Design review of an antibody Fv against human RSPRY1

The starting design is an antibody Fv that finds no reliable placement on its target, human RING finger and SPRY domain-containing protein 1 (RSPRY1). All the complexes here are modelled, and the binding outcomes are predictions drawn from them rather than measurements.

Target sequence: LFLKEGRQLTYEKVNLSSIRAMLNSNDVSEYLKISPHGLEARCDASSFESVRCTFCVDAGVWYYEVTVVTSGVMQIGWATRDSKFLNHEGYGIGDDEYSCAYDGCRQLIWYNARSKPHIHPCWKEGDTVGFLLDLNEKQMIFFLNGNQLPPEKQVFSSTVSGFFAAASFMSYQQCEFNFGAKPF

Starting design: VH: QVQLQESGPGLVKPSQTLSLTCSFSGFSLSTEGVGVGWIRQPSGKGLEWLAHIDWDDYKSYNPSLKSRLTISKDTSKNQVSLKITSVTAADTAVYFCARSDYWGEYFDSWGQGTLVTVSS VL: DIQMTQSTSSLSASVGDRVTITCRASQSIYSYLSWYQQKPGKAVKLLIYYASSLQSGVPSRFSGSGSGTDYTLTISSLQQEDFATYFCQQGYDTPWTFGQGTKLEIK

A model of the two together, with the target as the first chain:
Amino acid sequence: LFLKEGRQLTYEKVNLSSIRAMLNSNDVSEYLKISPHGLEARCDASSFESVRCTFCVDAGVWYYEVTVVTSGVMQIGWATRDSKFLNHEGYGIGDDEYSCAYDGCRQLIWYNARSKPHIHPCWKEGDTVGFLLDLNEKQMIFFLNGNQLPPEKQVFSSTVSGFFAAASFMSYQQCEFNFGAKPF
Amino acid sequence: QVQLQESGPGLVKPSQTLSLTCSFSGFSLSTEGVGVGWIRQPSGKGLEWLAHIDWDDYKSYNPSLKSRLTISKDTSKNQVSLKITSVTAADTAVYFCARSDYWGEYFDSWGQGTLVTVSS
Amino acid sequence: DIQMTQSTSSLSASVGDRVTITCRASQSIYSYLSWYQQKPGKAVKLLIYYASSLQSGVPSRFSGSGSGTDYTLTISSLQQEDFATYFCQQGYDTPWTFGQGTKLEIK
């Protein structure tokens, strides 16, 4: 999904619902189960497991949403190809300088293994979490049920490549991605 | 009890470097999630944020003043320092240090302030 | 930079009055707004953070409200010790910026 910007957010719908816009079963850590349609993931082990999506974006304004299926610890956001899945060390998306993530269970924003609290309440099953990447203004914005947080800018100081939607899942956590096939 | 105290020279001549120290008690910058910021108030004017340093040594500066500002901390002494180079009369103000929330978004405990006058 | 405007620079009121002080941001700040009290010769005191959360130790007669660009500090029954200057501050985007202040005077 592409968001065209000016002073107000505007966007064109891009149909990415076909085979190409999904979680990447070839860019995933060992114990993360991905649904047949590629839009839902669940960690099936006592571990912290990660995935990137199938498409990389390097220009424009992009937005995707996640529906919370379980309300436990997940770190969901954006990562470049340089972000490493160090899952046996407990590191996930947001735990290096190449990624930034929203954690709705612990109410944290993660970047470079540093966390800061955010003002959203803890997420609940059925909540919608939004993820905006503005490559024109070099900022990331996270939403819970339409309520946005301050922009995150630090990840752009270290990145020279495009971003993927990405997520990490604590044991038995699960969410469903919407890259634009459903209306926002 | 959280307490912060600013100390500085009182009087500084133009073109010199202003050095300020914030000494605090009741919290530590070794603790995740806190920071210290500097704010100033010229006589009869509003408040101006200058700089912030957090427990993880991440530093931020007001862009309008960044080239002249240096913030640092000494965690073992519970001190934060601010230097302002090449001062002018426009730098005459009461200078406050304050403990911040996690990212410097609000300041929950302030010192009483120290007046610095820049004059020949 | 986000400008914070307090349209009233001074306000006269009597003990017992309900007082409202307003603050407007030049863009949406999504409730990342705090209110402070300043008295001459005393440390600045945080009253409200995140637009409506009352800081520990602050009397319940103080409250905050608002969203988007428009925010309000309310004192429900003014006390003698409440005569001070009040200012807002946005914590949404750097540089952190403050309103010019509203001086609350006894009448």

HC and LC mark the binder's heavy and light chains. Numbering runs sequentially along each chain and follows no antibody scheme. Each variant is built on, and compared with, the baseline, meaning the best design so far.

Variant 1. HC W103V and LC Y32M replace aromatic residues in CDR-H3 and CDR-L1, neither of which has contacts that can be assigned. This variant should bind as poorly as the baseline. Its placement is still uncertain, and both edits are dropped.

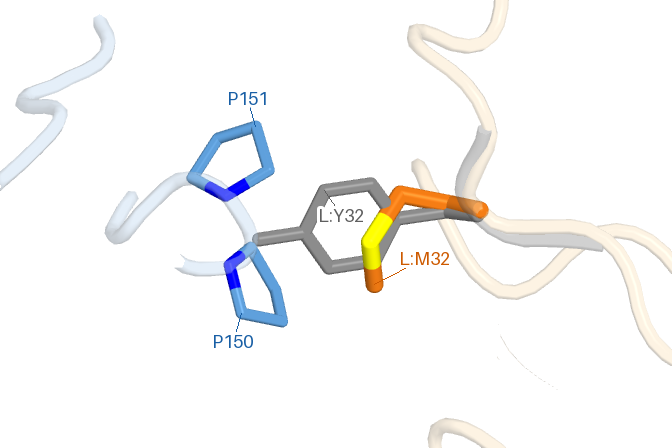
LC Y32M is shown with the old binder overlaid on the new pose, the old side chain gray, the new one orange, and target P150 and P151 blue. Here and below, any dashes link polar atoms that lie close in one sampled model; the text goes by what most predictions agree on, which may be fewer bonds.

Variant 2. HC E105Y trades a CDR-H3 acid for a ring, and LC Y50T removes a ring from CDR-L2, again with no dependable contacts to start from. So edited, the binder is predicted to bind just as poorly. No clear pose emerges, and the baseline stands.

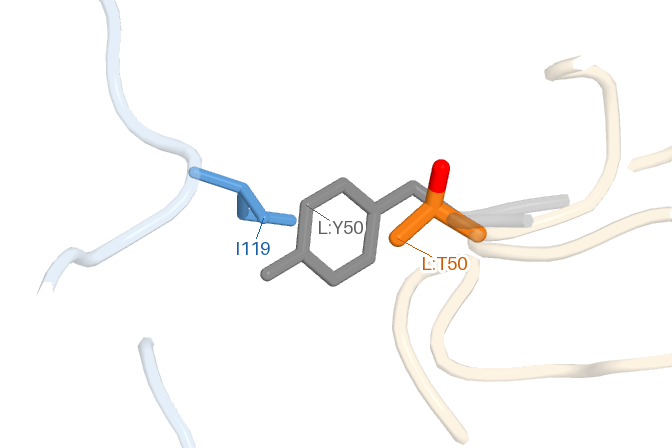
LC Y50T is shown with target I119.

Variant 3. HC G35Y and LC S53T/G91S enlarge small residues in CDR-H1, CDR-L2 and CDR-L3 of the still unplaced binder. In the model, this variant far outperforms the baseline and replaces it. The Fv now has a defined pose, in which HC Y35 grazes target R114 while LC T53 and S91 make no lasting contact. So little direct contact hardly explains the gain. Replacing glycines may steady the loops, but no edit can be credited alone.

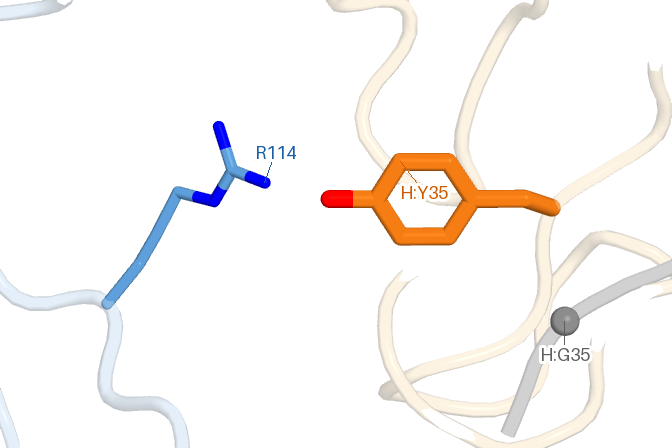
HC G35Y is shown with target R114.

Variant 4. HC S60Y and LC S34N/Y50W change two serines that do not engage the target and a tyrosine that rests on target I119. Computed binding is about on par with the baseline, which stays. HC Y60 hydrogen-bonds to target Q154, LC W50 keeps the packing on I119, and LC N34 makes no stable contact. The added bond brings no net benefit in this combination.

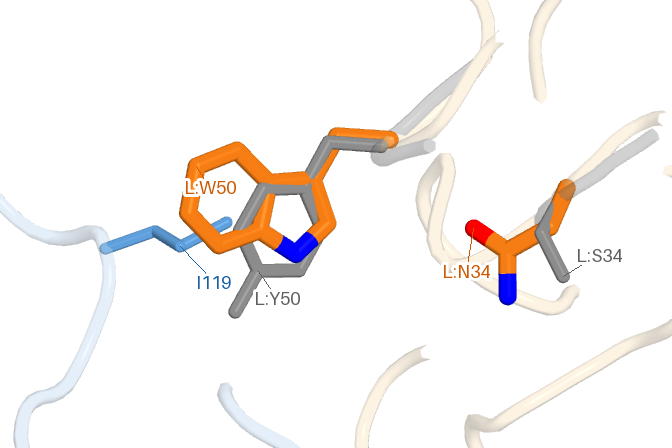
LC Y50W/S34N is shown with target I119.

Variant 5. LC Y50W/T53R enlarges the ring lying against target I119 and puts a positive charge in place of an uninvolved threonine. Were the binder to take on these edits, the expected result would be weaker binding, so neither is kept. LC W50 still meets I119 and LC R53 finds no partner, while HC D56 loses its packing against target R114. A loss on the other chain suggests that the Fv shifts as a whole.

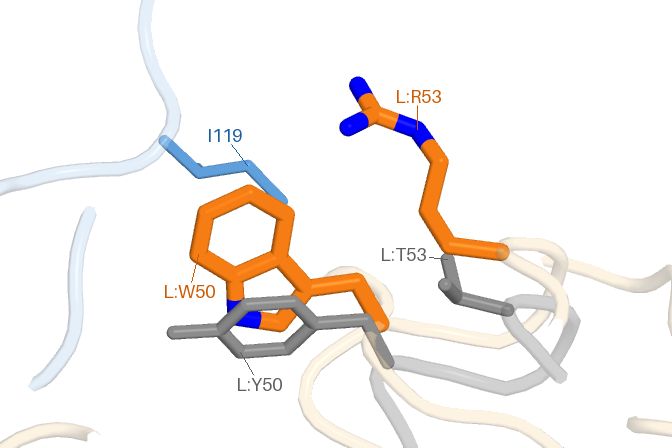
LC Y50W/T53R is shown with target I119.

Variant 6. HC S60Y/E105Y puts tyrosines at CDR-H2 and CDR-H3 positions that have no consistent hold on the target. The variant should bind about as well as the baseline and is set aside. HC Y60 again hydrogen-bonds to target Q154, and HC Y105 brushes target K116, P117 and P150. These contacts may be too peripheral to add much.

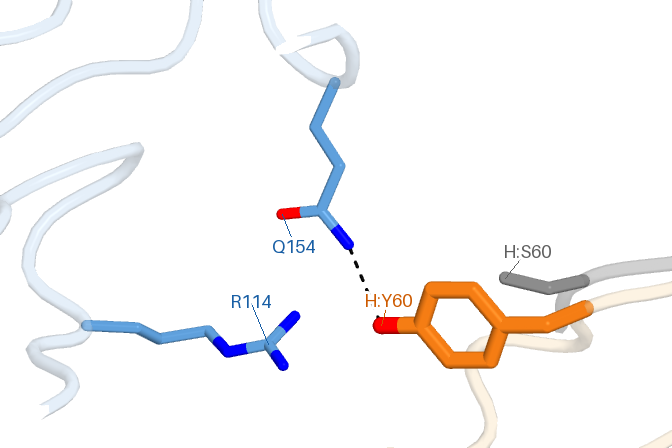
HC S60Y is shown with target R114 and Q154.

Variant 7. LC S34N/T94D alters a serine with no regular contact and a threonine that just reaches target K153. With these edits, the binder is predicted to bind far less strongly, and they are dropped. The pose becomes unreliable. An acid near a lysine looks attractive, but no trustworthy contacts remain to explain the loss.

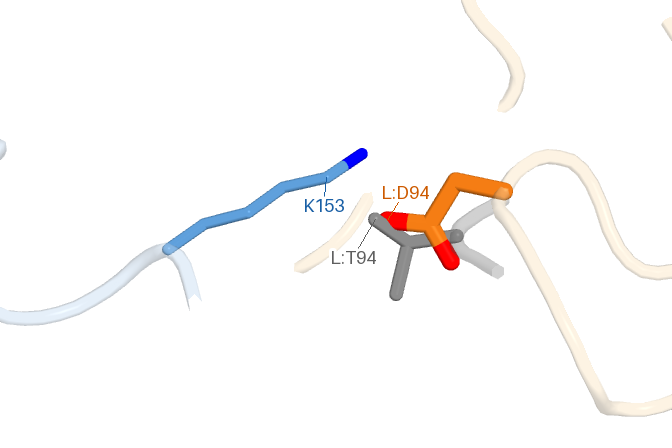
LC T94D is shown with target K153.

Variant 8. HC D101P replaces a CDR-H3 aspartate that does not engage the target, and LC T94D again replaces the threonine beside target K153. The modelled variant falls far below the baseline, loses its defined pose and is discarded. LC T94D is common to this variant and the previous one, so it is the likely liability in this background, although it is never tested alone.

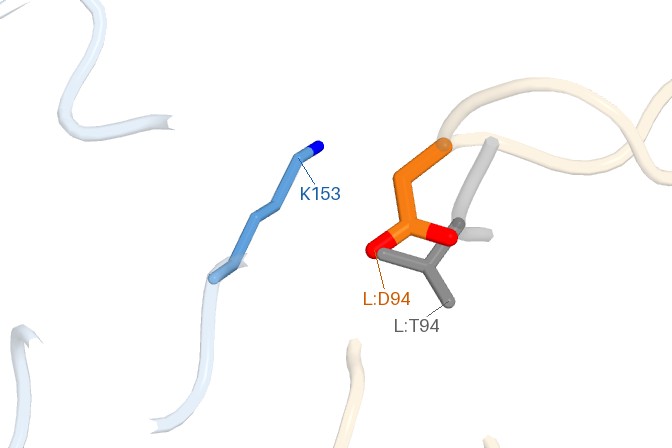
LC T94D is drawn alongside target K153.

Variant 9. HC S60Y and LC Y50W replace the uninvolved CDR-H2 serine and the tyrosine on target I119. This variant is computed to perform better and becomes the baseline. HC Y60 hydrogen-bonds to target Q154 and LC W50 covers I119, so longer reach and a broader ring may both help. Variant 4 differs only by also carrying LC S34N, which appears to cancel the gain there.

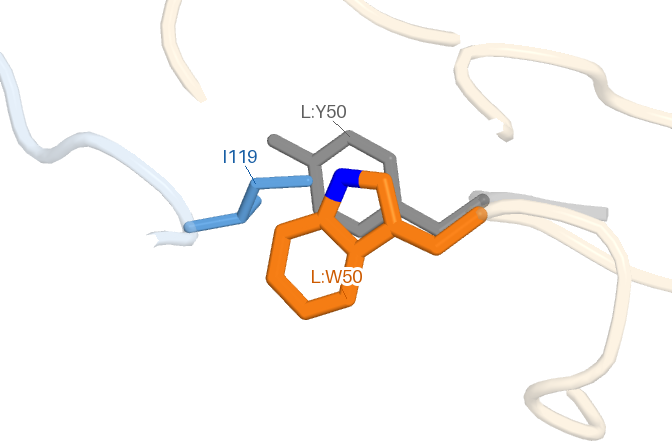
LC Y50W is shown with target I119.

Variant 10. LC S34N/W50Y/T94E changes the noncontacting serine, restores tyrosine against target I119, and replaces the threonine that grazes target K153. The predicted result is a slight improvement, and all three edits enter the baseline. LC Y50 packs against I119, LC E94 only skims K153, and LC N34 has no stable target partner. These nearly unchanged contacts do not explain the gain, though I119 evidently accepts either ring.

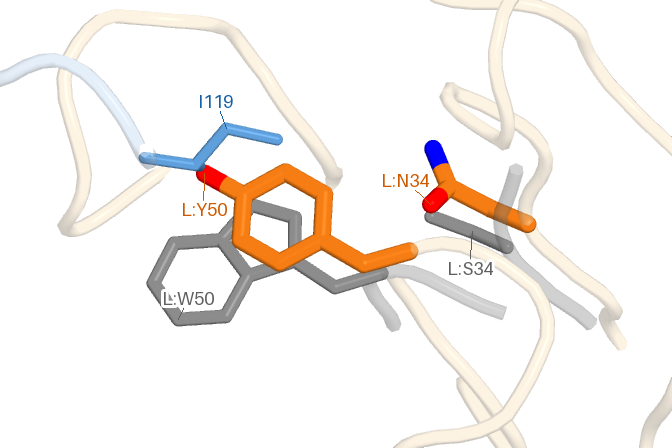
LC W50Y/S34N is shown with target I119.

Variant 11. HC W55S and LC Y92L remove two interface aromatics. HC W55 lies against target R114, while LC Y92 hydrogen-bonds to target Q148 and the L149 backbone and packs along L149, P150 and P151. The variant should bind less tightly than the baseline and is not kept. HC S55 loses contact, and LC L92 retains only P150. HC D54 and D56 lose their hold on target R114, and HC Y58 loses its bond to target N112. New contacts from HC D54, LC Y30 and LC D93 to target Q154, N147 and R7, respectively, do not compensate. One or both rings probably help keep the interface in register.

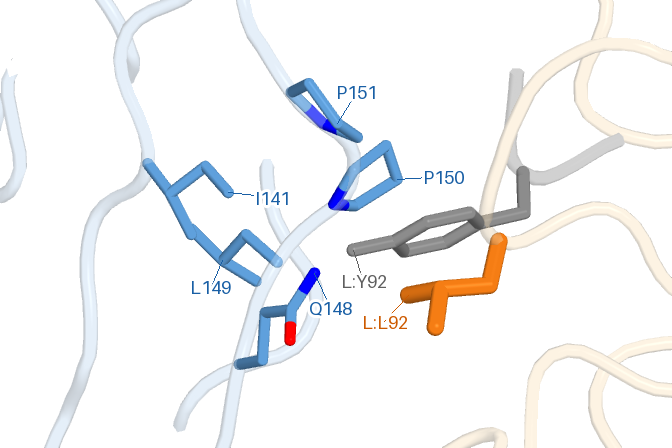
LC Y92L is shown with target I141, Q148, L149, P150 and P151.

Variant 12. HC D54E/Y58Q and LC Y32A/Y92S alter contacts on both chains. HC D54 forms a salt bridge with target R114, and HC Y58 packs against that arginine and hydrogen-bonds to target N112. LC Y32 lies on target I119 and P150, and LC Y92 spans target Q148 to P151. So edited, the binder is expected to bind far more weakly, and the baseline stays. No dependable pose survives. Removing three rings probably strips away too much packing, though the longer acid may also contribute.

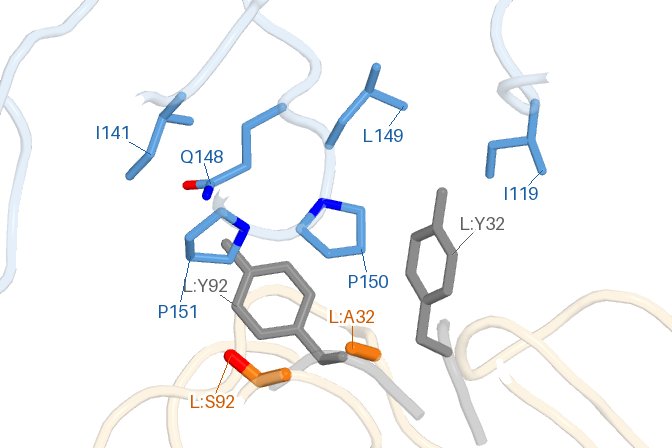
LC Y92S/Y32A is shown with target I119, I141 and Q148 to P151.

Variant 13. HC D101P/E105Y and LC E94D/W96Y rework both CDR3 loops. HC E105 grazes target P117 and LC E94 grazes target K153, while the other two have no lasting contact. This variant outperforms the baseline in the model and is carried forward. LC D94 forms a salt bridge with K153, HC Y105 brushes target K116, P117 and P150, and HC P101 and LC Y96 remain unengaged. The bridge plausibly helps, but the same aspartate accompanies large predicted losses in variants 7 and 8, so its value seems to depend on the surrounding edits.

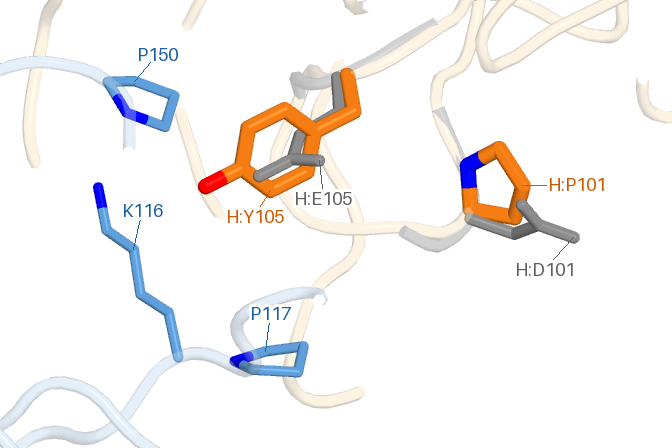
HC E105Y/D101P is shown with target K116, P117 and P150.

Variant 14. HC K59T and LC Y50T/Q89L replace the ring on target I119 and two residues without regular target contact. Predicted binding is worse than the baseline's, and the edits are dropped. None of the new side chains engages the target, although HC Y58 gains packing against target Q154 and HC Y105 hydrogen-bonds to the target P117 backbone. The likeliest cost is that threonine is too small to cover hydrophobic I119.

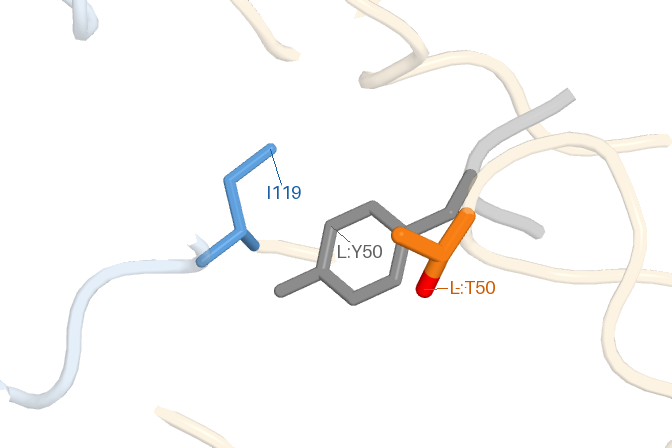
LC Y50T is shown with target I119.

The best design is variant 13, which carries HC G35Y/S60Y/D101P/E105Y and LC S34N/S53T/G91S/T94D/W96Y. It is predicted to bind far better than the start, with moderate confidence in the modelled interface.

Final design: VH: QVQLQESGPGLVKPSQTLSLTCSFSGFSLSTEGVYVGWIRQPSGKGLEWLAHIDWDDYKYYNPSLKSRLTISKDTSKNQVSLKITSVTAADTAVYFCARSPYWGYYFDSWGQGTLVTVSS VL: DIQMTQSTSSLSASVGDRVTITCRASQSIYSYLNWYQQKPGKAVKLLIYYASTLQSGVPSRFSGSGSGTDYTLTISSLQQEDFATYFCQQSYDDPYTFGQGTKLEIK

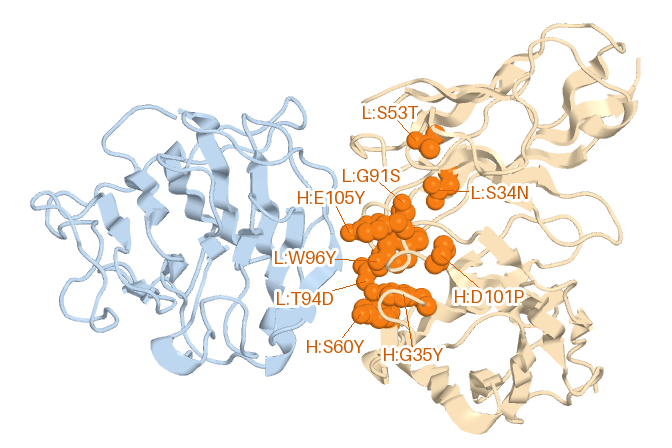
The whole final complex is shown with the target pale blue, the binder pale orange, and side chains that differ from the start as orange spheres.

The predictions favor aromatic side chains over this target's isoleucine and prolines. LC Y32 and Y50 cover target I119, with tryptophan also accepted at LC 50. LC Y92 lies along target L149 to P151 and joins LC Y30 in hydrogen-bonding to target Q148. HC Y102 and W103 cover target P117, and W103 also packs against K116 and bonds to the S115 backbone. The tyrosines HC Y58 and Y60 supply hydrogen bonds to target N112 and Q154.

They also favor aspartates facing the basic residues: HC D54 and D56 at target R114, and LC D93 and D94 at target K153. HC Y35 and LC T53 and S91 are best kept together, since the pose first appears with them. The predictions argue against shrinking the interface aromatics, including HC W55, and against assuming that a nearby opposite charge is enough, because LC D94 is favored only alongside the other edits of variant 13.